Reshaping a minibinder for an Alteromonas phosphatase-domain protein

The starting design is a 78-residue minibinder that lays its beta strands across a patch of helix, strand and loop on its target, a tyrosine-specific protein phosphatase domain-containing protein from Alteromonas. All structures and binding outcomes here come from computation, and none from measurement.

Target: MADDNGRFPWFSLYGGKICFGNRPDTASWAPLLSAKVSHIATVQTRDENAADIRHQCLTSGLKWMWVPFETTSISASIEEAFLHQYLREITTVLKDGAHLYLHCDSTLSRCSLLFYALCHYNRLPSDSAYCALHSINPQANALSRRELKWAASLGHAALKG

Starting design: QKVYVLRYSDAEILLSLDPKEATLVFRNPEKTFYIKLKMKNEKDRKEALKKFEKEAKKFSPEALELFEEVVEKGFKKQ

The two are predicted to dock like this:
């Protein structure tokens, strides 16, 4: 989400930049293009109409990544394998210099958890990961300690695999 | 439990081969299928893979391609 000056809360990781915000609407695409976003990651499911964002990315010349993460997936070991792969792929595009914008619903909860897991997967110290999370989502205080511990554990588990 | 995941384009596939259970998950933004088959022995595993291949083929050419690739990845380690 852009600030009052149209600036995105970019976090630099490797040669790339990452942030997250609300699902793009009609007014969102010009600012995203002006910010030189290269990849959109949709952290929403098929039933949430992720295909619409895919279509918009194809029309706009942006690369699309699908990350169908649901909070109910937290306890399912099979879904954890998909989540590990998402972290690996996000890391790969950032190493290639991508400007990556993640989005989910307006709570930003799924993007926040995925980002925090990504920080741990990339071996950021916990305090640095926490600061980075809040630099993008000032309302990340709404996430519980259990959710943050789960996301950190997810990132660490993905390193083992 | 050995779990193999492949993703490319807009699609993802997961193949899990556990001694008692085989699982196949395929997803893209338009449709999903999820199949679990119980196994007792090696013959059941081969039969499950044949059933998975048939279902992937019915589902889409993309699903079949991903399935063939994920099986090849799994069998490289045997």
């Amino acid at each position: 989400m852009a600030d009052d000056n149209g600036r995105f809360p970019w976090f630099s990781l490797y040669g790339g930049k990452i942030c997250f915000g609300n699902r793009p609407d009609t007014a969102s695409w010009a600012p995203l293009l002006s910010a030189k976003v290269s990849h959109i990651a949709t952290v929403q499911t098929r039933d949430e109409n992720a295909a619409d964002i895919r279509h918009q990315c194809l029309t706009s010349g942006l690369k699309w990544m699908w990350v169908p993460f649901e909070t109910t997936s937290i306890s399912a070991s099979i879904e954890e394998a998909f989540l590990h792969q998402y972290l690996r792929e996000i890391t790969t595009v950032l190493k290639d210099g991508a400007h990556l914008y993640l989005h989910c619903d307006s709570t930003l909860s799924r993007c926040s958890l995925l980002f925090y897991a990504l920080c741990h997967y990339n071996r950021l110290p916990s305090d640095s990961a926490y600061c980075a999370l809040h630099s993008i989502n000032p309302q990340a205080n709404a996430l519980s300690r259990r959710e943050l511990k789960w996301a950190a554990s997810l990132g660490h588990a993905a390193l083992k695999g | 439990q050995k779990v193999y995941v492949l993703r490319y384009s807009d699609a993802e596939i997961l193949l899990s081969l556990d001694p008692k259970e085989a699982t196949l998950v395929f997803r893209n933004p338009e449709k999903t299928f999820y199949i679990k088959l119980k196994m007792k022995n090696e013959k059941d595993r081969k039969e499950a893979l044949k059933k998975f291949e048939k279902e992937a083929k019915k589902f889409s050419p993309e699903a079949l391609e991903l399935f063939e690739e994920v099986v090849e990845k799994g069998f490289k380690k045997q």

The binder's Val5, Leu14, Thr23 and Val25 cover a greasy patch formed by the target's Ile78, Ala81 and Phe82. Nearby, the binder's Arg7, Asp10 and Arg27 form salt bridges with the target's Glu89, Arg54 and Glu79, respectively. Glu12 and Pro29 of the binder rest against aromatic side chains.

Each variant carries mutations in the binder and is compared with the reference, the best design up to that point.

1. Leucine 14 to glutamate is paired with arginine 27 to threonine. Leu14, on strand 2, touches the target's Ile78 and Phe82, while Arg27, on strand 3, lies against Trp66 and Phe82 and pairs with Glu79. Predicted affinity decreases sharply, and no reliable pose emerges. Putting charge on a greasy patch and removing a salt bridge could each be responsible.

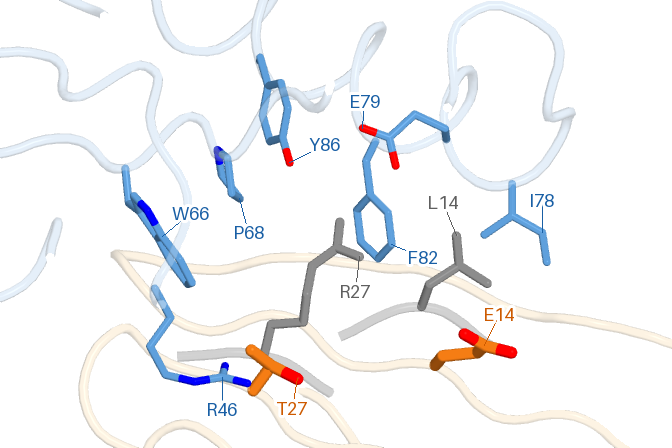
Leucine 14 to glutamate and arginine 27 to threonine near the target's Trp66, Ile78, Glu79 and Phe82, with old side chains gray, new ones orange and target residues blue. Throughout, dashed lines are the polar contacts of just the one model drawn; the discussion ignores those that don't recur across predictions.

2. Strand 1 takes valine 3 to alanine and arginine 7 to proline. Val3 grazes the target's Ala81. Arg7 contacts Gln85 and Tyr86, pairs with Glu89 and hydrogen-bonds to the Trp66 backbone. This is a far poorer predicted binder, with no dependable placement. Proline is the likelier cause, since it cannot make arginine's bonds and tends to disrupt strands.

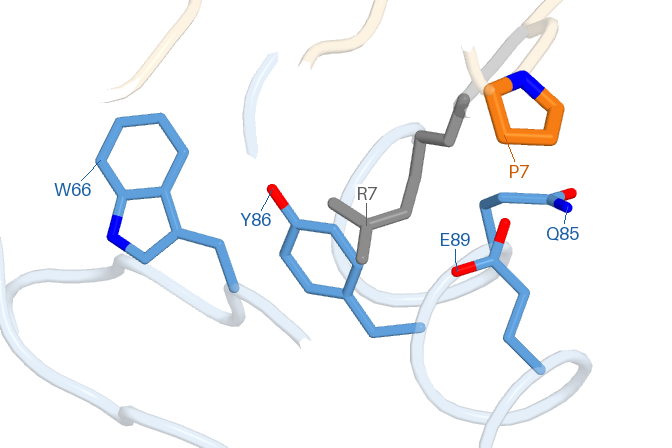
Arginine 7 to proline beside the target's Trp66, Gln85, Tyr86 and Glu89.

3. Glutamate 12 to serine comes with asparagine 28 to serine. Glu12, on strand 2, meets the target's Pro68 and Phe82 and hydrogen-bonds to Tyr86; Asn28 only brushes Arg46 and Trp66. Predicted affinity is about unchanged, so the reference stays. Ser12 keeps only Phe82, Ser28 remains peripheral, and the binder's Pro29 gains the target's Arg54. The hydrogen bond to Tyr86 seems dispensable here.

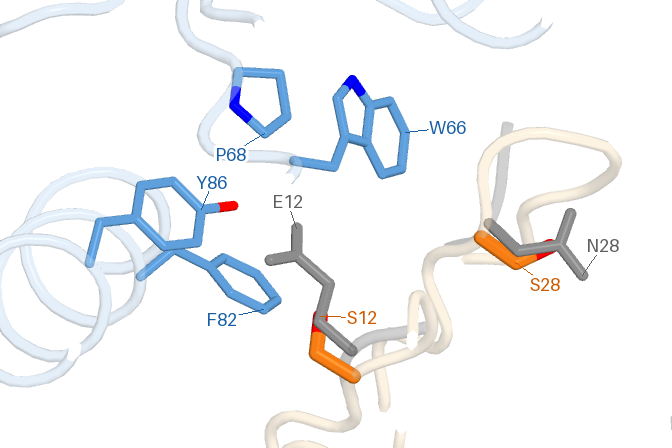
Glutamate 12 to serine and asparagine 28 to serine, with the target's Trp66, Pro68, Phe82 and Tyr86.

4. The mutations are aspartate 10 to methionine and leucine 14 to tyrosine. Asp10, in a loop, touches the target's Trp64 and pairs with Arg54; Leu14 covers Ile78 and Phe82. The variant is roughly level by the score and is not kept. Met10 touches the same residues without the salt bridge, and Tyr14 adds Ala81. Both may be tolerated, or a gain may offset a loss.

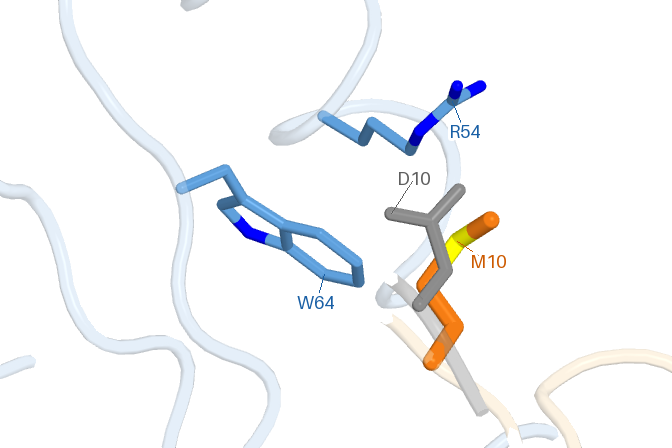
Aspartate 10 to methionine next to the target's Arg54 and Trp64.

5. Aspartate 10 to tryptophan and arginine 27 to valine replace the binder's salt-bridge partners for the target's Arg54 and Glu79. The predicted effect is strongly negative, and the pose is uncertain. Variant 4 managed without Asp10, so suspicion falls on the loss of Arg27, though tryptophan may also be too bulky.

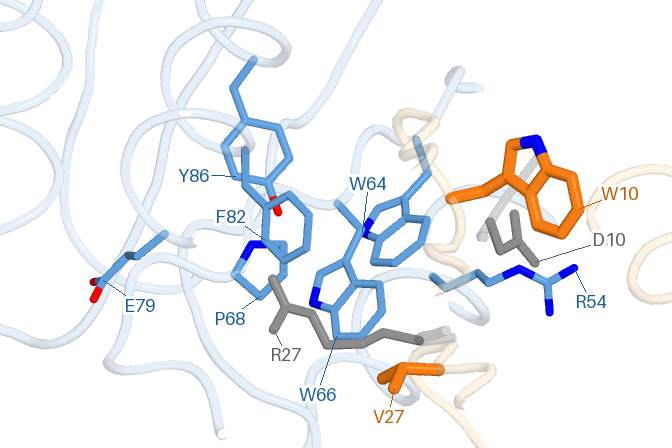
Aspartate 10 to tryptophan and arginine 27 to valine, with the target's Arg54, Trp64, Trp66 and Glu79.

6. Valine 5 to alanine joins proline 29 to threonine. Val5, on strand 1, contacts the target's Ala81, Phe82 and Gln85, and Pro29, in a loop, contacts Ala51, Trp64 and Trp66. The variant is expected to be a much weaker binder. Ala5 reaches only Gln85, while Thr29 gains a backbone hydrogen bond to Arg46 but loses Trp64. Thinner hydrophobic packing at both sites probably outweighs the new bond.

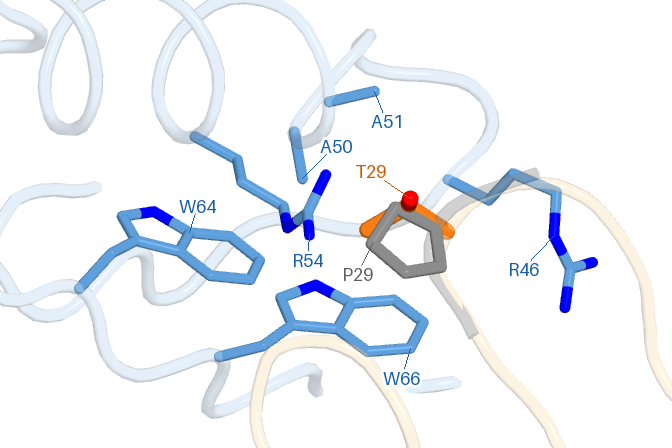
Proline 29 to threonine among the target's Arg46, Ala51, Trp64 and Trp66.

7. Arginine 7 to alanine is combined with proline 29 to aspartate. Arg7 links the target's Trp66 and Glu89, and Pro29 sits against Trp64 and Trp66. The variant is far inferior by the score and has no trustworthy pose. Plausibly, alanine leaves Glu89 unpartnered while aspartate brings charge into a nonpolar spot.

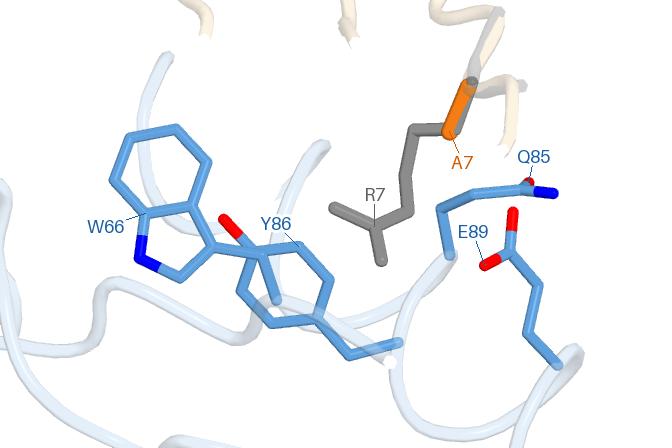
Arginine 7 to alanine, overlaid on the earlier design's pose, with the target's Trp66, Gln85, Tyr86 and Glu89.

8. Here arginine 7 to methionine accompanies lysine 31 to glutamate. Arg7 bonds to the target's Trp66 and Glu89, whereas Lys31, on strand 4, skims Arg46. Predicted affinity decreases steeply. Met7 still touches Tyr86 and Glu89 but makes neither of arginine's bonds, and Glu31 adds a backbone hydrogen bond to Arg46. Length without charge appears insufficient at position 7.

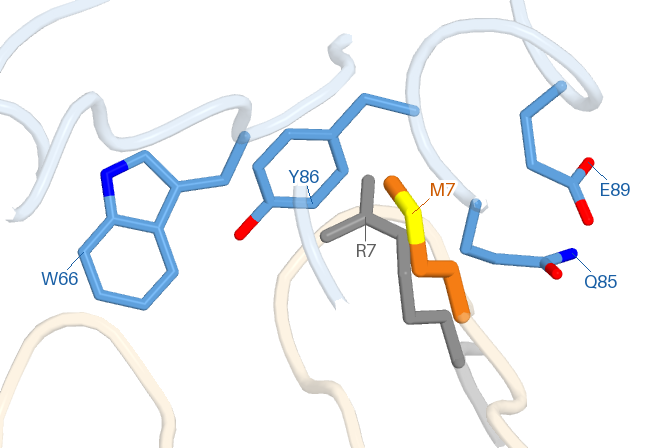
Arginine 7 to methionine, with the target's Trp66, Gln85, Tyr86 and Glu89.

9. This variant has arginine 27 to lysine and glutamate 30 to asparagine. Arg27 spans the target's Trp66, Glu79 and Phe82; Glu30, in a loop, has only glancing contact with Arg46. It is a much poorer predicted binder and finds no convincing pose. Lysine keeps the charge, so arginine's flat, multiply hydrogen-bonding tip may be what matters, although Asn30 could share the blame.

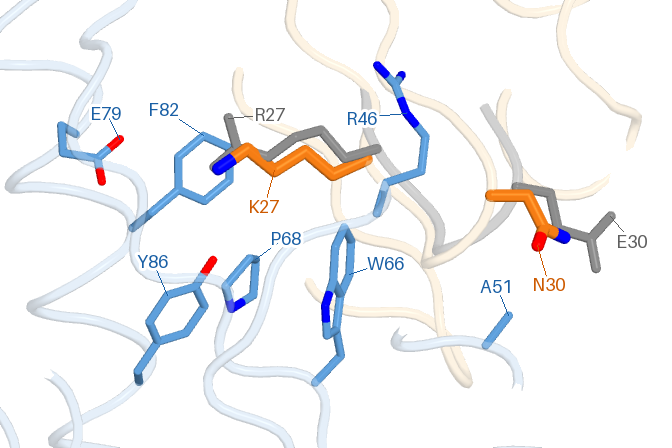
Arginine 27 to lysine and glutamate 30 to asparagine near the target's Arg46, Trp66, Glu79 and Phe82.

10. Serine 9 to glutamate goes with threonine 32 to glutamate. Ser9, in a loop, has no consistent partner, and Thr32, on strand 4, just reaches the target's Arg46. The predicted effect is positive, and this becomes the reference. Glu32 forms a salt bridge with Arg46, while Glu9 makes no lasting contact. The new charge pair is the likely source, though neither mutation is tested alone.

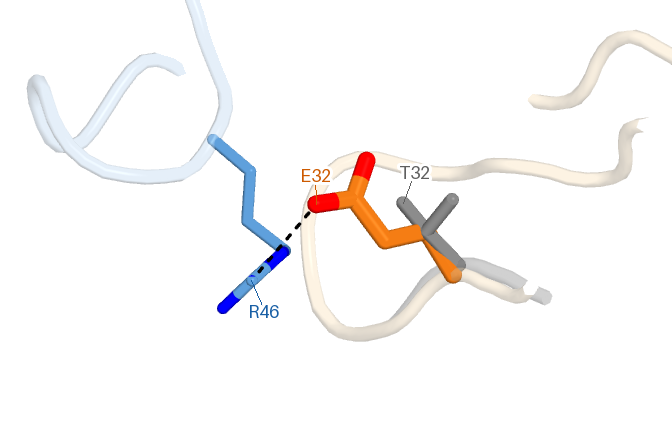
Threonine 32 to glutamate beside the target's Arg46.

11. Arginine 7 to leucine and glutamate 12 to isoleucine replace two neighbors of the target's Tyr86, the first paired with Glu89 and the second hydrogen-bonded to Tyr86 itself. The variant is expected to be a far weaker binder. Leu7 retains Gln85, Tyr86 and Glu89, and Ile12 even adds Trp66, but the salt bridge and hydrogen bonds of both positions vanish. Packing apparently cannot replace them.

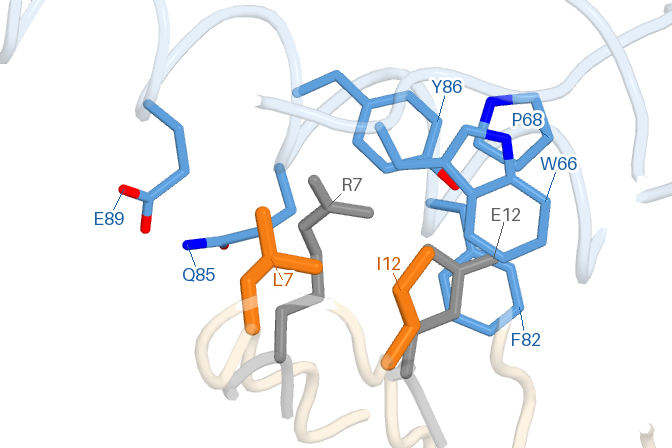
Arginine 7 to leucine and glutamate 12 to isoleucine around the target's Trp66, Phe82, Tyr86 and Glu89.

12. Strand 4 receives lysine 31 to glycine and tyrosine 34 to arginine. The old residues lightly touch the target's Arg46 and Ile78, respectively. Predicted affinity increases, and both mutations enter the reference. Arg34 forms a salt bridge with the target's Glu79, which already pairs with the binder's Arg27. That probably helps, and Gly31, still marginal, may remove some repulsion from Arg46.

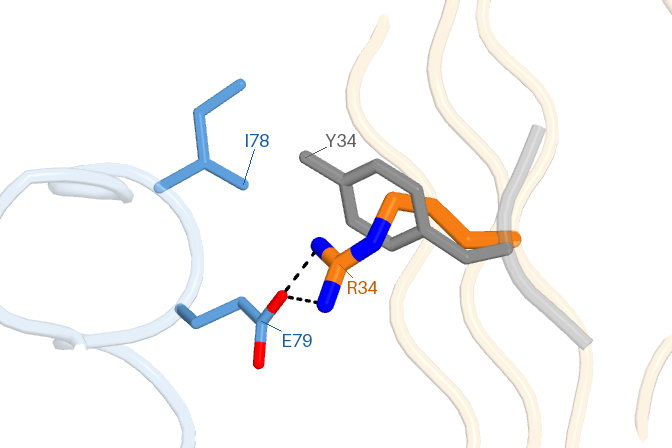
Tyrosine 34 to arginine near the target's Ile78 and Glu79.

13. Aspartate 10 to methionine returns, now with glutamate 12 to valine. Asp10 pairs with the target's Arg54, and Glu12 contacts Pro68, Phe82 and Tyr86. The variant is far inferior by the score. Met10 touches Arg54 and Trp64, and Val12 only Phe82. Met10 was tolerated in an earlier background, which casts suspicion on valine. Yet Ser12 kept the same lone contact without a penalty, so contacts do not explain the drop.

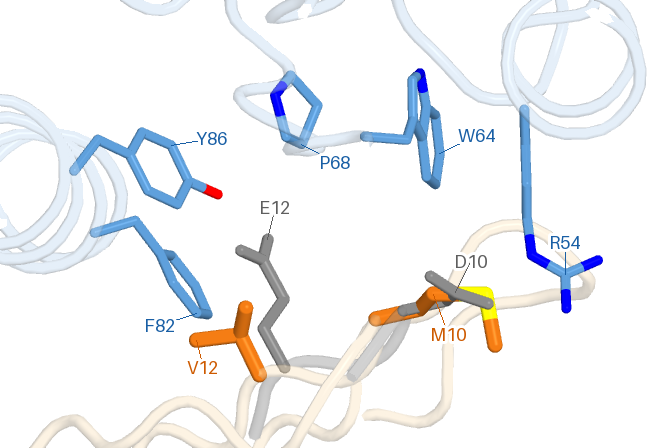
Aspartate 10 to methionine and glutamate 12 to valine, with the target's Arg54, Trp64, Phe82 and Tyr86.

14. Glutamate 12 to methionine is tried with asparagine 28 to glutamine. Glu12 hydrogen-bonds to the target's Tyr86, and Asn28 skirts Arg46 and Trp66. The predicted effect is heavily negative. Met12 touches Phe82, Gln85 and Tyr86 without that bond, Gln28 stays at the edge, and the binder's Glu32 loses its salt bridge. Together with the serine, isoleucine and valine variants, this suggests position 12 prefers a polar side chain.

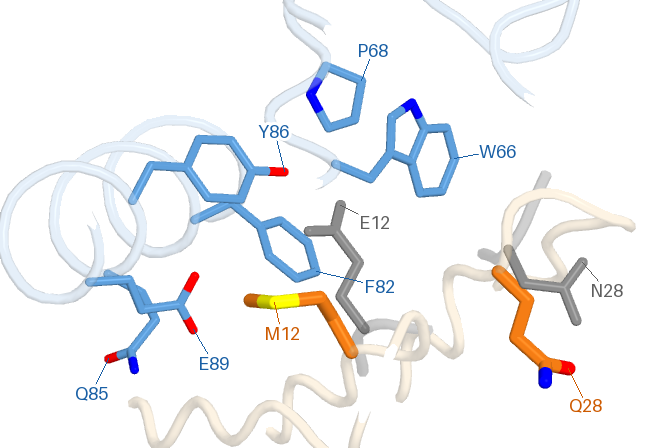
Glutamate 12 to methionine and asparagine 28 to glutamine, with the target's Trp66, Phe82, Gln85 and Tyr86.

15. Arginine 27 to valine is paired with glutamate 32 to phenylalanine. Arg27 lies on the target's Trp66 and pairs with Glu79, while Glu32 pairs with Arg46. Predicted affinity decreases greatly, leaving no credible pose. Either lost salt bridge could matter, but the binder's Arg34 seems unable to stand in for Arg27.

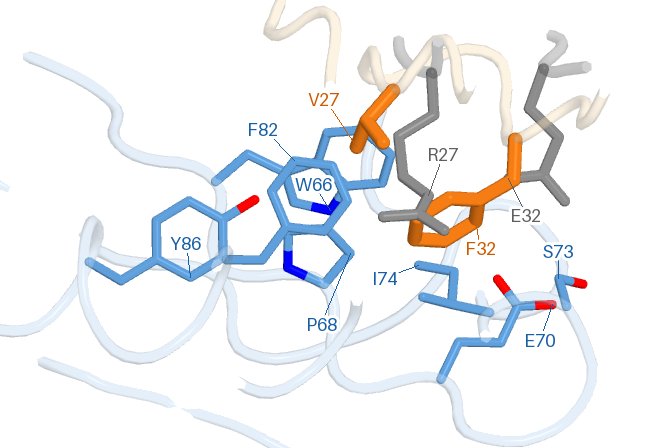
Arginine 27 to valine and glutamate 32 to phenylalanine, with the target's Trp66, Pro68, Phe82 and Tyr86.

16. Valine 5 to phenylalanine comes with arginine 34 to tyrosine, the starting residue. Val5 nestles against the target's Ala81, Phe82 and Gln85, and Arg34 pairs with Glu79. This is a much poorer predicted binder. Phe5 loses Ala81, and Tyr34 has no stable contact. The missing salt bridge probably contributes, and the ring may fit badly where valine sat.

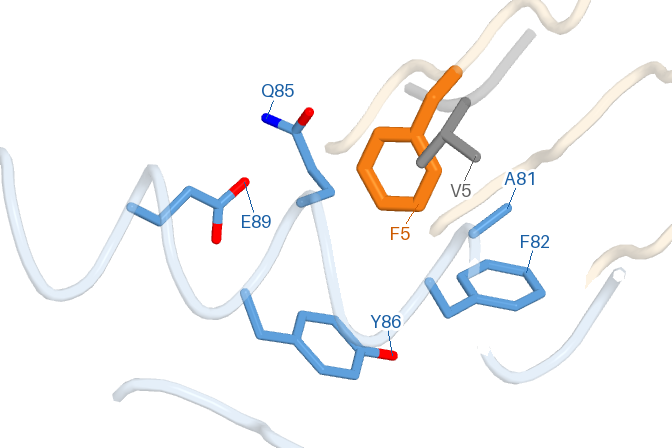
Valine 5 to phenylalanine against the target's Ala81, Phe82 and Gln85.

17. Serine 16 to alanine accompanies proline 29 to leucine. Ser16, on strand 2, touches the target's Ile78, and Pro29 now meets Ala51, Arg54, Trp64 and Trp66. The variant is superior by the score and becomes the reference. Ala16 keeps Ile78, and Leu29 keeps all but Arg54. The binder's Glu9 now pairs with the target's Arg54, while the binder's Glu30 and Glu32 lose salt bridges. Greasier side chains may suit both sites, though the credit cannot be divided.

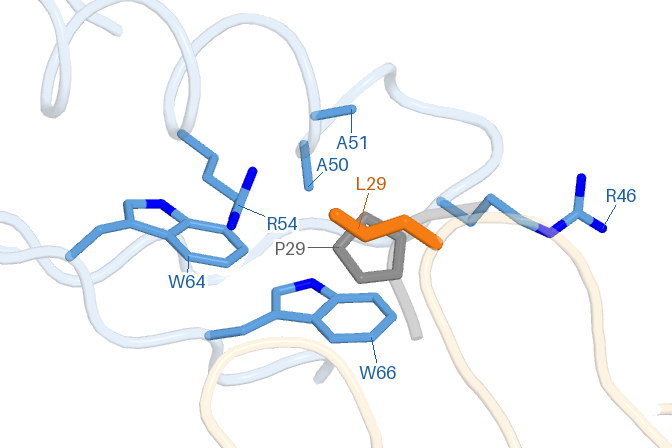
Proline 29 to leucine among the target's Ala51, Arg54, Trp64 and Trp66.

18. Glutamine 1 to methionine is combined with lysine 38 to proline. Gln1, at the chain's tip, grazes the target's Ile78, and Lys38, on strand 4, has no regular partner. The variant is expected to be a weaker binder and is dropped. Met1 only brushes Ser77 and Pro38 stays off the interface, so their contacts explain little. Proline may distort the strand.

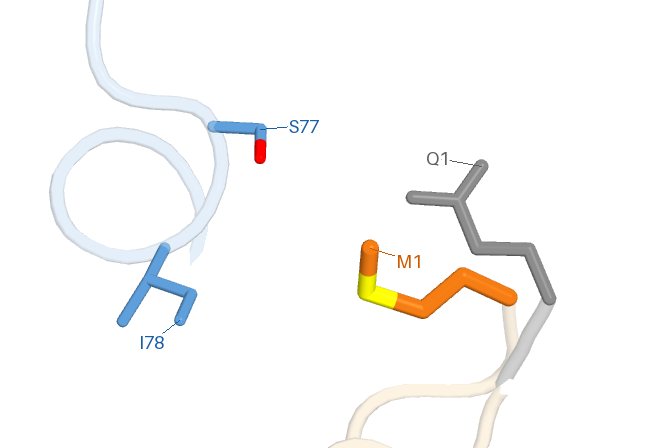
Glutamine 1 to methionine near the target's Ser77 and Ile78.

The best design is variant 17, a far better predicted binder than the start, with a confidently modelled interface. It carries serine 9 to glutamate, serine 16 to alanine, proline 29 to leucine, lysine 31 to glycine, threonine 32 to glutamate and tyrosine 34 to arginine.

Final design: QKVYVLRYEDAEILLALDPKEATLVFRNLEGEFRIKLKMKNEKDRKEALKKFEKEAKKFSPEALELFEEVVEKGFKKQ

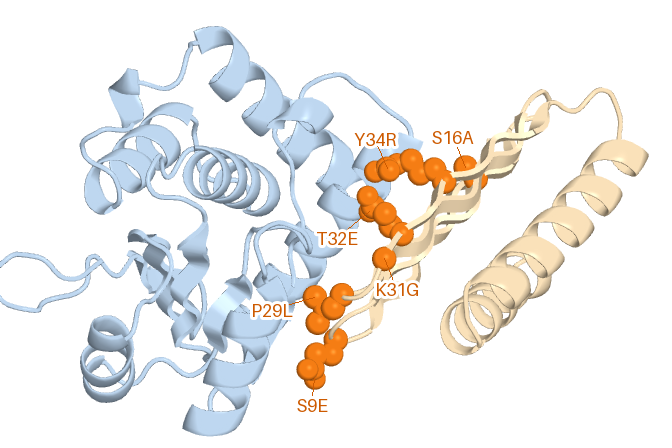
The final complex, with the target pale blue, the binder pale orange and side chains that differ from the start as orange spheres.

For this target, the predictions favor arginine at binder positions 7 and 27, the first reaching the target's Glu89 and Trp66 backbone, the second its Glu79 and Trp66. Every variant replacing either is a far poorer predicted binder, though each also carries a second mutation. Another arginine at position 34 adds a partner for Glu79.

They also favor nonpolar cover for the target's Ile78, Ala81 and Phe82, supplied by the binder's Val3, Val5, Leu14, Ala16 and Val25, and leucine at position 29 against the target's Trp64 and Trp66. Acids at binder positions 9 and 10 suit the target's Arg54. Glutamate at position 32 may help near Arg46, although its salt bridge is absent from the final model. Position 12 appears to want a polar residue, such as glutamate or serine.

The changes to avoid, on these predictions, are losing Arg7 or Arg27, making position 12 hydrophobic, swapping Val5 for something much smaller or larger, placing an acid at position 14 or a polar residue at 29, and introducing proline into the strands.